Substitutions in a helical minibinder against NATD1

The surface of NATD1 covered by the binder ran from a set of β-strands, across a short loop and onto a helix, mixing charged side chains with exposed aromatic ones. The 94-residue minibinder lay against it with its second and third helices. All structures and binding effects described here are predictions from a model, and none is an experimental result.

Target sequence: MAHAALPSALEQSGPIRVEHDRQRRQFSVRLNGCHDRAVLLYEYVGKRIVDLQHTEVPDAYRGRGIAKHLAKAALDFVVEEDLKAHLTCWYIQKYVKENPLPQYLERLQP

Starting binder: NPDERRVRRVGAEFYREGRRRLRRFLRRQGLEDTPRFRRLMARFDRSFLSFIDNMADYARHARPGERLSRREIRDGLRPGARMHVRVIEDLVRQ

The predicted pose of the binder on its target:
């Protein structure tokens, strides 16, 4: 089996890839090969209602747009699953303000 | 970073206000001195403090064209606190 190369803080300066773990209710980006992760956590607060709650990006990786990619992935999930959402995470609120797509806005709870 | 410090200072003010409002609401619901009261207060603490941390992190790393003004900080934090209280209130009212 070939060695996996473990590149820099963002994997090879390529596109940021977001993984969705439905069992853990989190979106994540692997950093530094897998040594670190940035995450966005959510919980169901009703049968078809999620609360997009918390984004954590390790200090060394902040300011690089990672939180924006996590927010987009979470909002796209809400749209794809036809859910309603509370946006208690500030990053996601900011993302929606900057990208006020109708399919996002119609699913937001106060 | 002065923007980060402002976010945390203003955030603390709205945190205290939101916490007082939430405690008052939960007391009216008869939850004072219950494990549920403690869990709901802790949930508010975690969620709104995380909100402040995220805004502070943005402010710390913002480029000059991305800086949050004093007004933008206040306009994010005041409604943010009310929303975080509202989510808890709605959970209880269910």
């Amino acid at each position: 089996m070939a060695h996996a190369a473990l590149p820099s803080a963002l994997e090879q300066s390529g596109p940021i890839r977001v993984e969705h773990d439905r069992q853990r209710r989190q979106f994540s980006v692997r950093l530094n090969g897998c040594h670190d992760r940035a995450v966005l956590l959510y919980e169901y607060v009703g049968k078809r209602i999620v609360d997009l709650q918390h984004t954590e990006v390790p200090d060394a990786y902040r300011g690089r747009g990672i939180a924006k990619h996590l927010a987009k992935a979470a909002l796209d999930f809400v749209v794809e699953e036809d859910l309603k959402a509370h946006l208690t995470c500030w990053y996601i609120q900011k993302y929606v303000k900057e990208n006020p797509l109708p399919q996002y806005l119609e699913r937001l709870q106060p | 970073n002065p923007d980060e410090r402002r976010v945390r200072r203003v955030g603390a003010e709205f945190y205290r206000e939101g916490r007082r409002r939430l405690r008052r609401f939960l007391r009216r619901q008869g939850l004072e001195d219950t494990p549920r009261f403690r869990r709901l207060m802790a949930r508010f603490d975690r969620s709104f403090l995380s909100f402040i941390d995220n805004m502070a992190d943005y402010a710390r790393h913002a480029r000059p064209g991305e800086r949050l003004s004093r007004r933008e900080i206040r306009d994010g934090l005041r409604p943010g606190a009310r929303m975080h209280v509202r989510v808890i209130e709605d959970l209880v009212r269910q």

Each step made substitutions in the incumbent, the best binder up to that point, and was compared with it.

The first step combined p.Phe51Ser, p.Met55Ile and p.Arg60Lys in helix 2, and was far inferior by the score. Phe51 had rested against target Thr88, Cys89, Trp90 and Gln93, Met55 had touched target Trp90, and Arg60 had sat near the like charge of target Arg62. The variant could not be placed reliably. Trading a phenyl ring for a small hydroxyl was a plausible cause, though it was not tested alone.

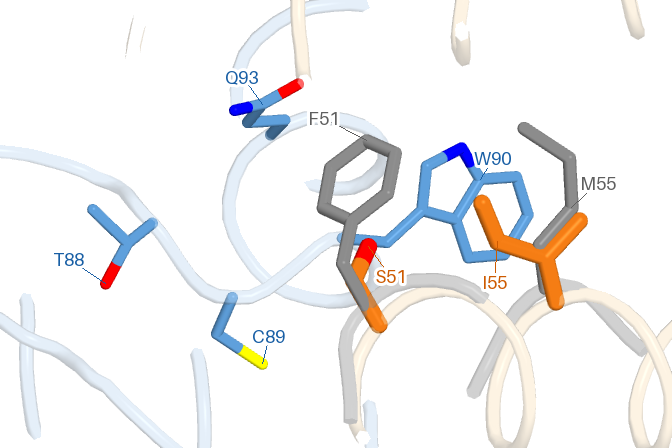
Binder p.Phe51Ser and p.Met55Ile, overlaid on the earlier pose by target Thr88, Cys89, Trp90 and Gln93, with old side chains gray, new ones orange and target residues blue. Only one of the repeated predictions is pictured each time, with dashes for its possible hydrogen bonds; the description keeps to bonds found in a majority of the models.

With p.Leu68Trp, in the loop after helix 2, the design was again much inferior. Leu68 had leaned on target Trp90, and a second indole may have been too bulky there, although no dependable pose emerged to show it.

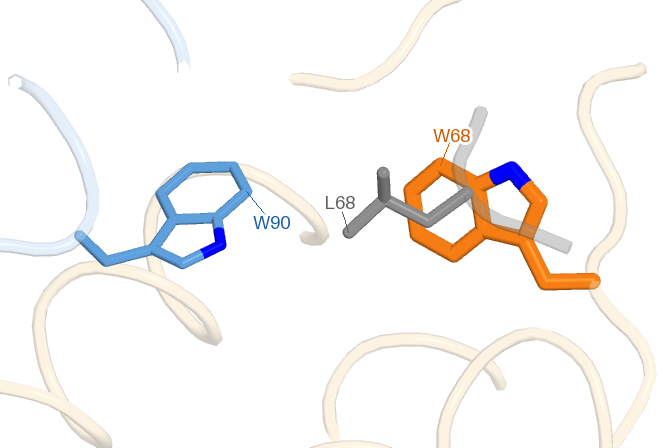
Binder p.Leu68Trp overlaid on the earlier pose, with target Trp90.

The substitution p.Met55Phe proved far inferior. A flexible side chain against target Trp90 became a rigid ring, and the docking turned uncertain. Being hydrophobic was apparently not enough at this position.

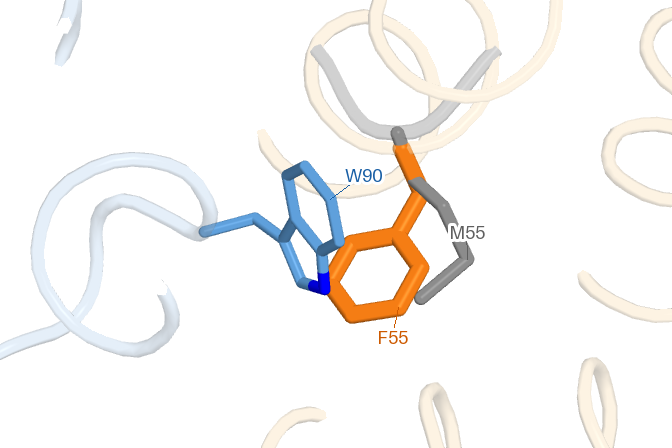
Binder p.Met55Phe overlaid on the earlier pose, with target Trp90.

Next came p.Tyr58His in helix 2, inferior by a wide margin. Tyr58 had lain against target Trp90 and Lys94. The smaller, more polar imidazole probably covered them less well, and the complex lost its defined arrangement.

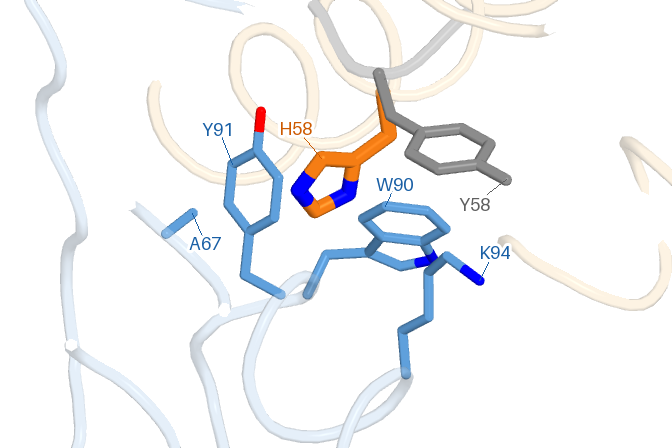
Binder p.Tyr58His overlaid on the earlier pose, with target Trp90, Tyr91 and Lys94.

Pairing p.Tyr58Arg with p.Leu68Met also gave a far inferior score. Both original residues had touched target Trp90, and arginine would have brought a positive charge toward target Lys94. With no trustworthy pose, the two effects could not be separated.

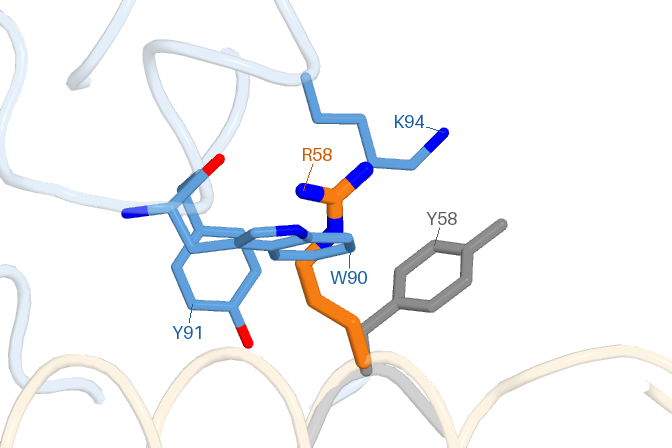
Binder p.Tyr58Arg overlaid on the earlier pose, with target Trp90, Tyr91 and Lys94.

The variant carrying p.Met55Arg and p.Gln94Leu was greatly inferior. Binder Gln94, at the C-terminus, had only grazed target Val45, so the charge introduced beside target Trp90 seemed the likelier reason that its placement became doubtful.

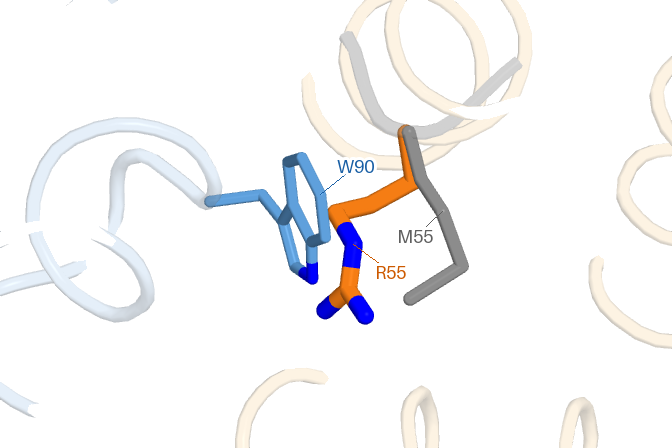
Binder p.Met55Arg overlaid on the earlier pose, with target Trp90.

In helix 1, p.Arg21Glu was superior by the score and entered the incumbent. Neither side chain made a lasting target contact, so the interface did not explain the gain. An acid may have eased repulsion within this arginine-rich helix.

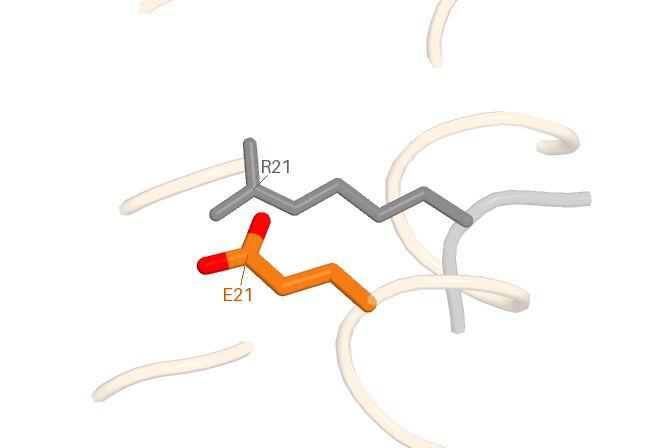
Binder p.Arg21Glu, with no target residue close enough to draw.

In helix 3, p.Asp75Glu was inferior. Neither acid engaged the target consistently. Binder Arg86 lost its contact with target Pro110, but how a slightly longer side chain caused that was unclear.

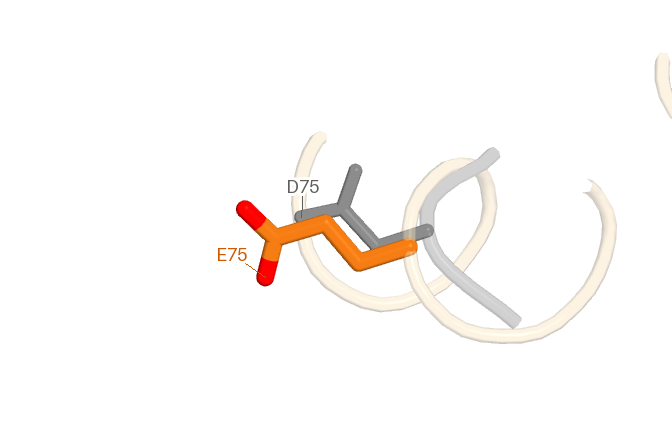
Binder p.Asp75Glu, with no target residue near enough to show.

The following step, p.Val87Ala, was inferior too. Val87 in helix 3 had sat against strand residues Asp51 and His86 of the target. A lone methyl presumably left that space underfilled, and the model no longer settled on a pose.

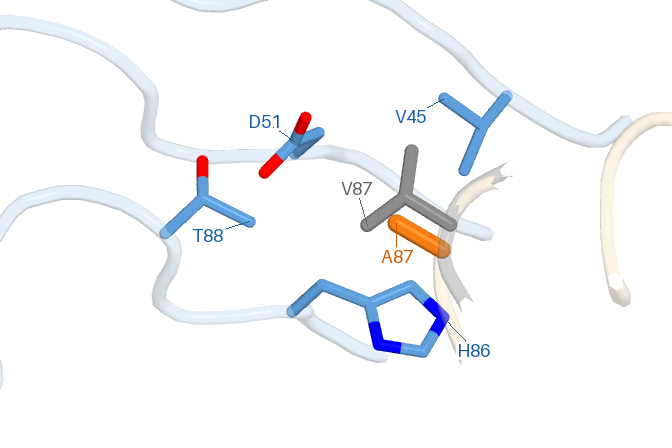
Binder p.Val87Ala, with target Val45, Asp51, His86 and Thr88.

Together, p.Met55Tyr and p.Asp90Asn were far inferior. Met55 had met target Trp90, while Asp90 in helix 3 had hydrogen-bonded to target His86. An amide can still form such a bond, but the prediction was too uncertain to say whether it did.

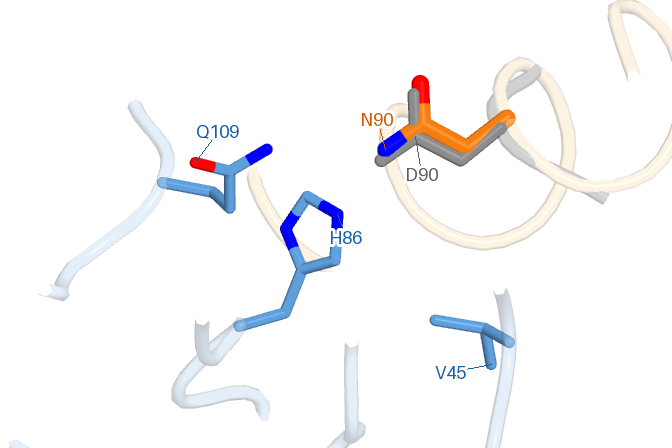
Binder p.Asp90Asn overlaid on the earlier pose, with target Val45, His86 and Gln109.

A much inferior design also came from p.Met55Val with p.Asp57Glu, and it had no reliable binding geometry. Glutamate kept the charge with which Asp57, in helix 2, had paired with target Arg62. Valine, short and poorly suited to helices, may have failed to reach target Trp90.

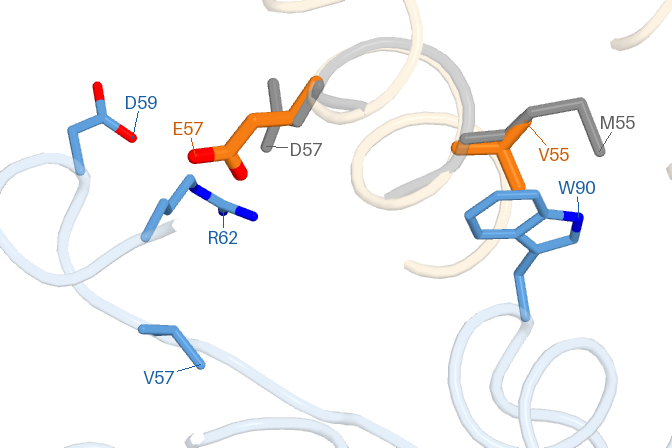
Binder p.Asp57Glu and p.Met55Val overlaid on the earlier pose, with target Asp59, Arg62 and Trp90.

The set p.Arg43His, p.Met83Leu and p.Leu91Asn was far inferior by the score. It altered a salt bridge from helix 2 to target Glu43, and helix 3 contacts from Met83 to target Leu87 and Thr88 and from Leu91 to target Val45. Any of these might have accounted for the poorly defined complex.

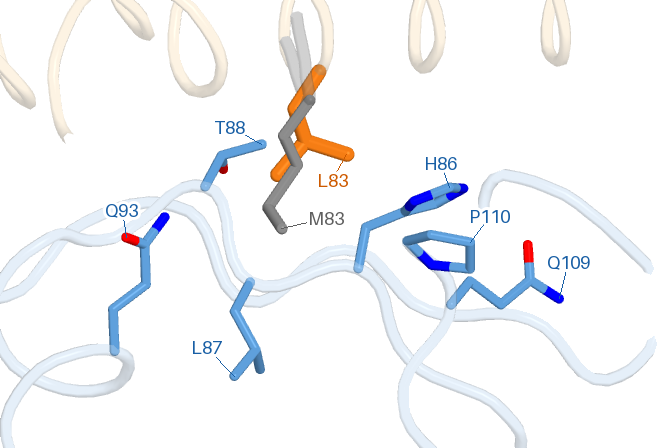
Binder p.Met83Leu, with target His86, Leu87 and Thr88.

On its own, p.Met55Tyr was far inferior and again gave no credible pose. Placing tyrosine beside target Trp90 was therefore sufficient for a large loss, without any change at binder Asp90.

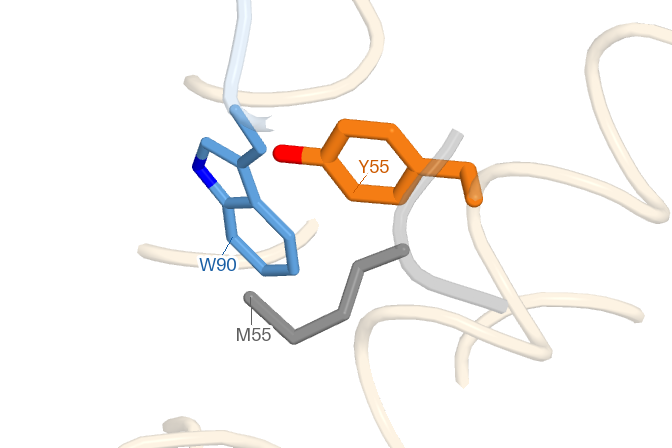
Binder p.Met55Tyr, with target Trp90.

In helix 2, p.Ser50Leu was about level with the incumbent and was not kept. A hydrogen bond to target His54 gave way to nonpolar contact with the same residue, perhaps an even exchange, while binder Arg86 left target Pro110.

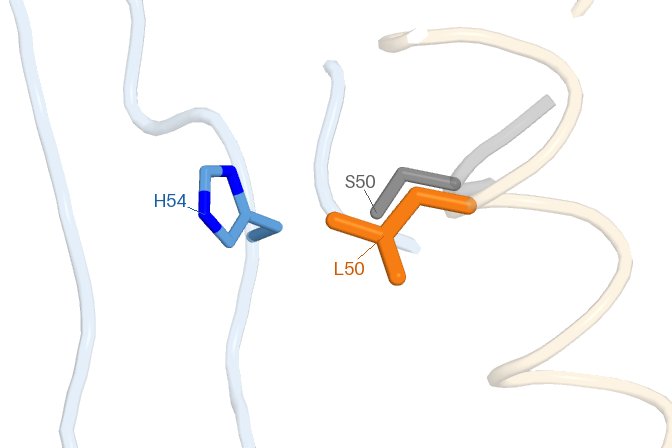
Binder p.Ser50Leu, with target His54.

The combination of p.Arg43Asn, p.Asp57Gln and p.Arg86Phe also scored about the same, and the incumbent stayed. The salt bridges to target Glu43 and Arg62 disappeared. In helix 3, Phe86 still touched target Pro110 but lacked arginine's hydrogen bond to its backbone and contact with target His86. Binder Asn54 and Asp90 also lost their holds on target Tyr91 and His86, respectively. These interactions were either dispensable or offset in a way the contacts did not reveal.

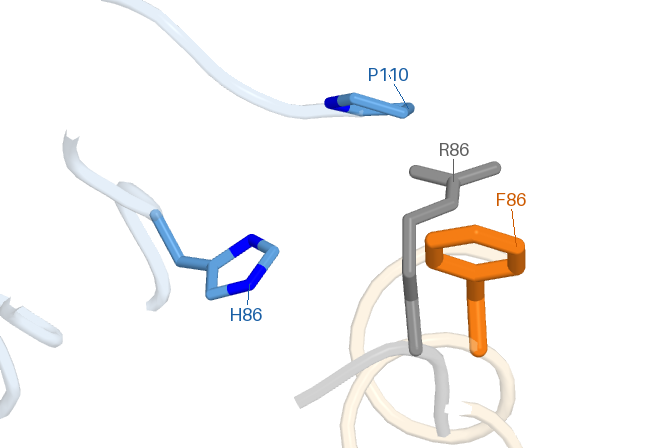
Binder p.Arg86Phe, with target His86 and Pro110.

When p.Asn54Gly was combined with p.Asp75Glu, the result was superior, and both were carried forward. Asn54 in helix 2 had hydrogen-bonded to the backbone of target Thr55 and touched target Tyr91, whereas glycine merely brushed target Trp90. Glu75 remained out of steady contact. Since it had been inferior alone, the glycine probably helped, perhaps by letting the helix settle differently, but lost contacts could not themselves explain a gain.

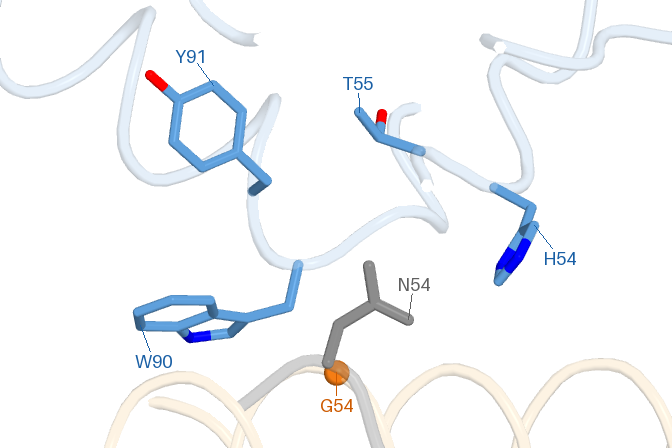
Binder p.Asn54Gly, with target His54, Thr55, Trp90 and Tyr91.

The step joining p.His61Gln, p.Pro79Asp and p.Met83Ser was far superior and became the incumbent. In helix 3, a proline with no steady contact became an aspartate salt-bridged to target Lys97. Ser83 exchanged methionine's contacts with target Leu87 and Thr88 for a hydrogen bond to the Leu87 backbone. In helix 2, Gln61 scarcely reached target Arg62, against which histidine had rested. Binder Val87 regained target Asp51, Ser50 lost its bond to target His54, and Asp57 no longer sat near the like charge of target Asp59. The new polar pairings and relief from a helical proline could all have contributed.

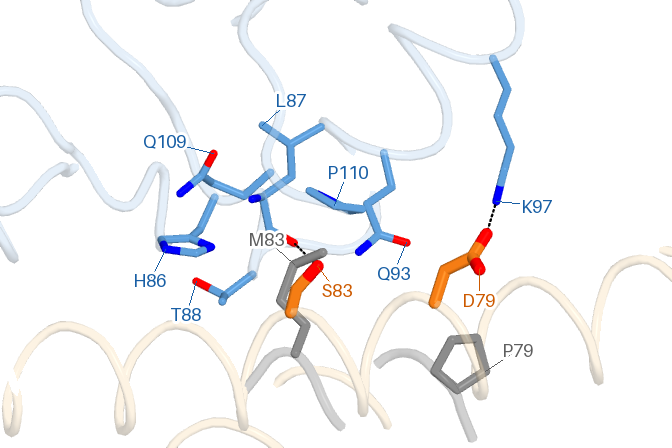
Binder p.Met83Ser and p.Pro79Asp, with target Leu87, Thr88 and Lys97.

Combining p.Phe51Leu, p.Tyr58Trp and p.Gln61Gly gave a far inferior design. Leu51 kept target Trp90 but lost Thr88, Cys89 and Gln93. Trp58 retained tyrosine's partners, target Trp90 and Lys94, and Gly61 gave up a marginal contact with target Arg62. The reduced coverage at position 51 was the most visible loss, though glycine may also have loosened the helix.

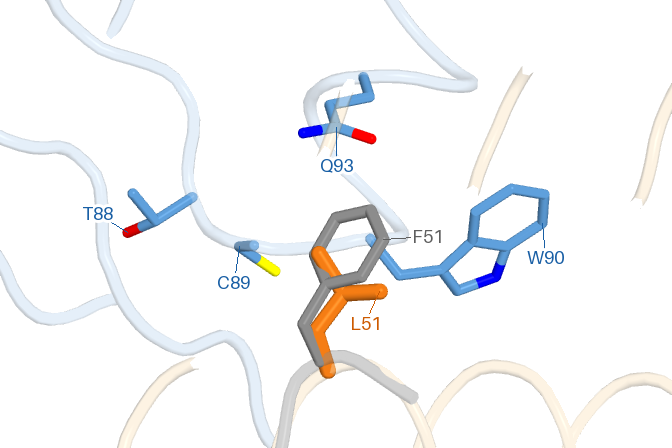
Binder p.Phe51Leu, with target Thr88, Cys89, Trp90 and Gln93.

The substitution p.Met55Trp was superior by the score and was retained. Where methionine had reached only target Trp90, the indole also lay against target Gln93 and Lys94 and hydrogen-bonded to Gln93. The backbone of binder Gly76 gained a bond to that glutamine, while binder Leu68 left target Trp90. A broad ring bearing its own NH donor may have fitted where phenylalanine and tyrosine had not. Those were tried in earlier backgrounds, however, so the intervening substitutions may have made room.

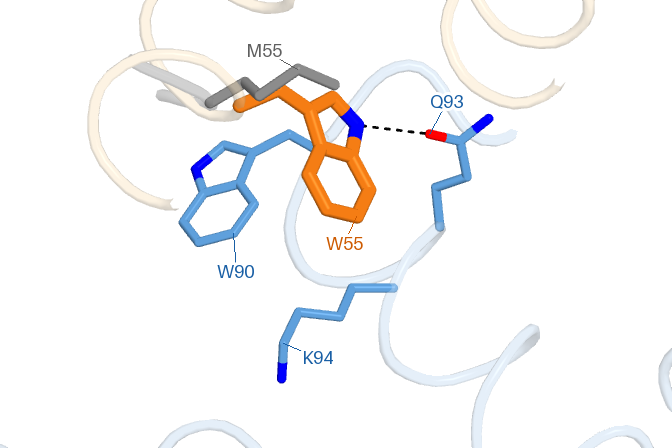
Binder p.Met55Trp, with target Trp90, Gln93 and Lys94.

That design was the best overall, far superior to the start by the score and with a confidently predicted interface. It carried p.Arg21Glu, p.Asn54Gly, p.Met55Trp, p.His61Gln, p.Asp75Glu, p.Pro79Asp and p.Met83Ser.

Final binder: NPDERRVRRVGAEFYREGRRELRRFLRRQGLEDTPRFRRLMARFDRSFLSFIDGWADYARQARPGERLSRREIREGLRDGARSHVRVIEDLVRQ

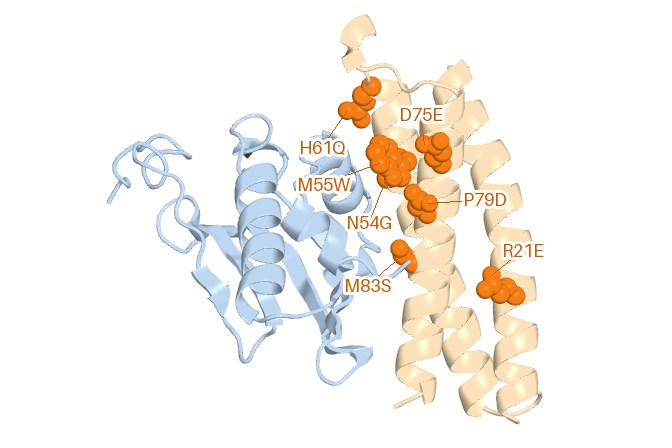
The final complex, with the target pale blue, the binder pale orange and side chains that differ from the start as orange spheres.

The predictions favored, above all, an aromatic cluster around target Trp90: binder Phe51 extending to Thr88, Cys89 and Gln93, Trp55 bonding to Gln93, and Tyr58 covering Lys94. Along helix 3, the favored design offered an acid at 79 for target Lys97, a small polar residue at 83, His84 bonded to the target Thr88 backbone, and Arg82 at target Pro110. Against the strands it placed Val87 and Asp90 by target His86, and Leu91 by target Val45. The salt bridge from binder Arg43 to target Glu43 persisted but appeared negotiable, and position 50 accepted either serine or leucine.

The predictions disfavored histidine at 58, tryptophan at 68 and alanine at 87, as well as phenylalanine or tyrosine at 55 in the backgrounds tried. Less certainly, since they came only in combinations, they argued against shrinking Phe51, against branched aliphatic residues at 55, and against arginine at 55 or 58.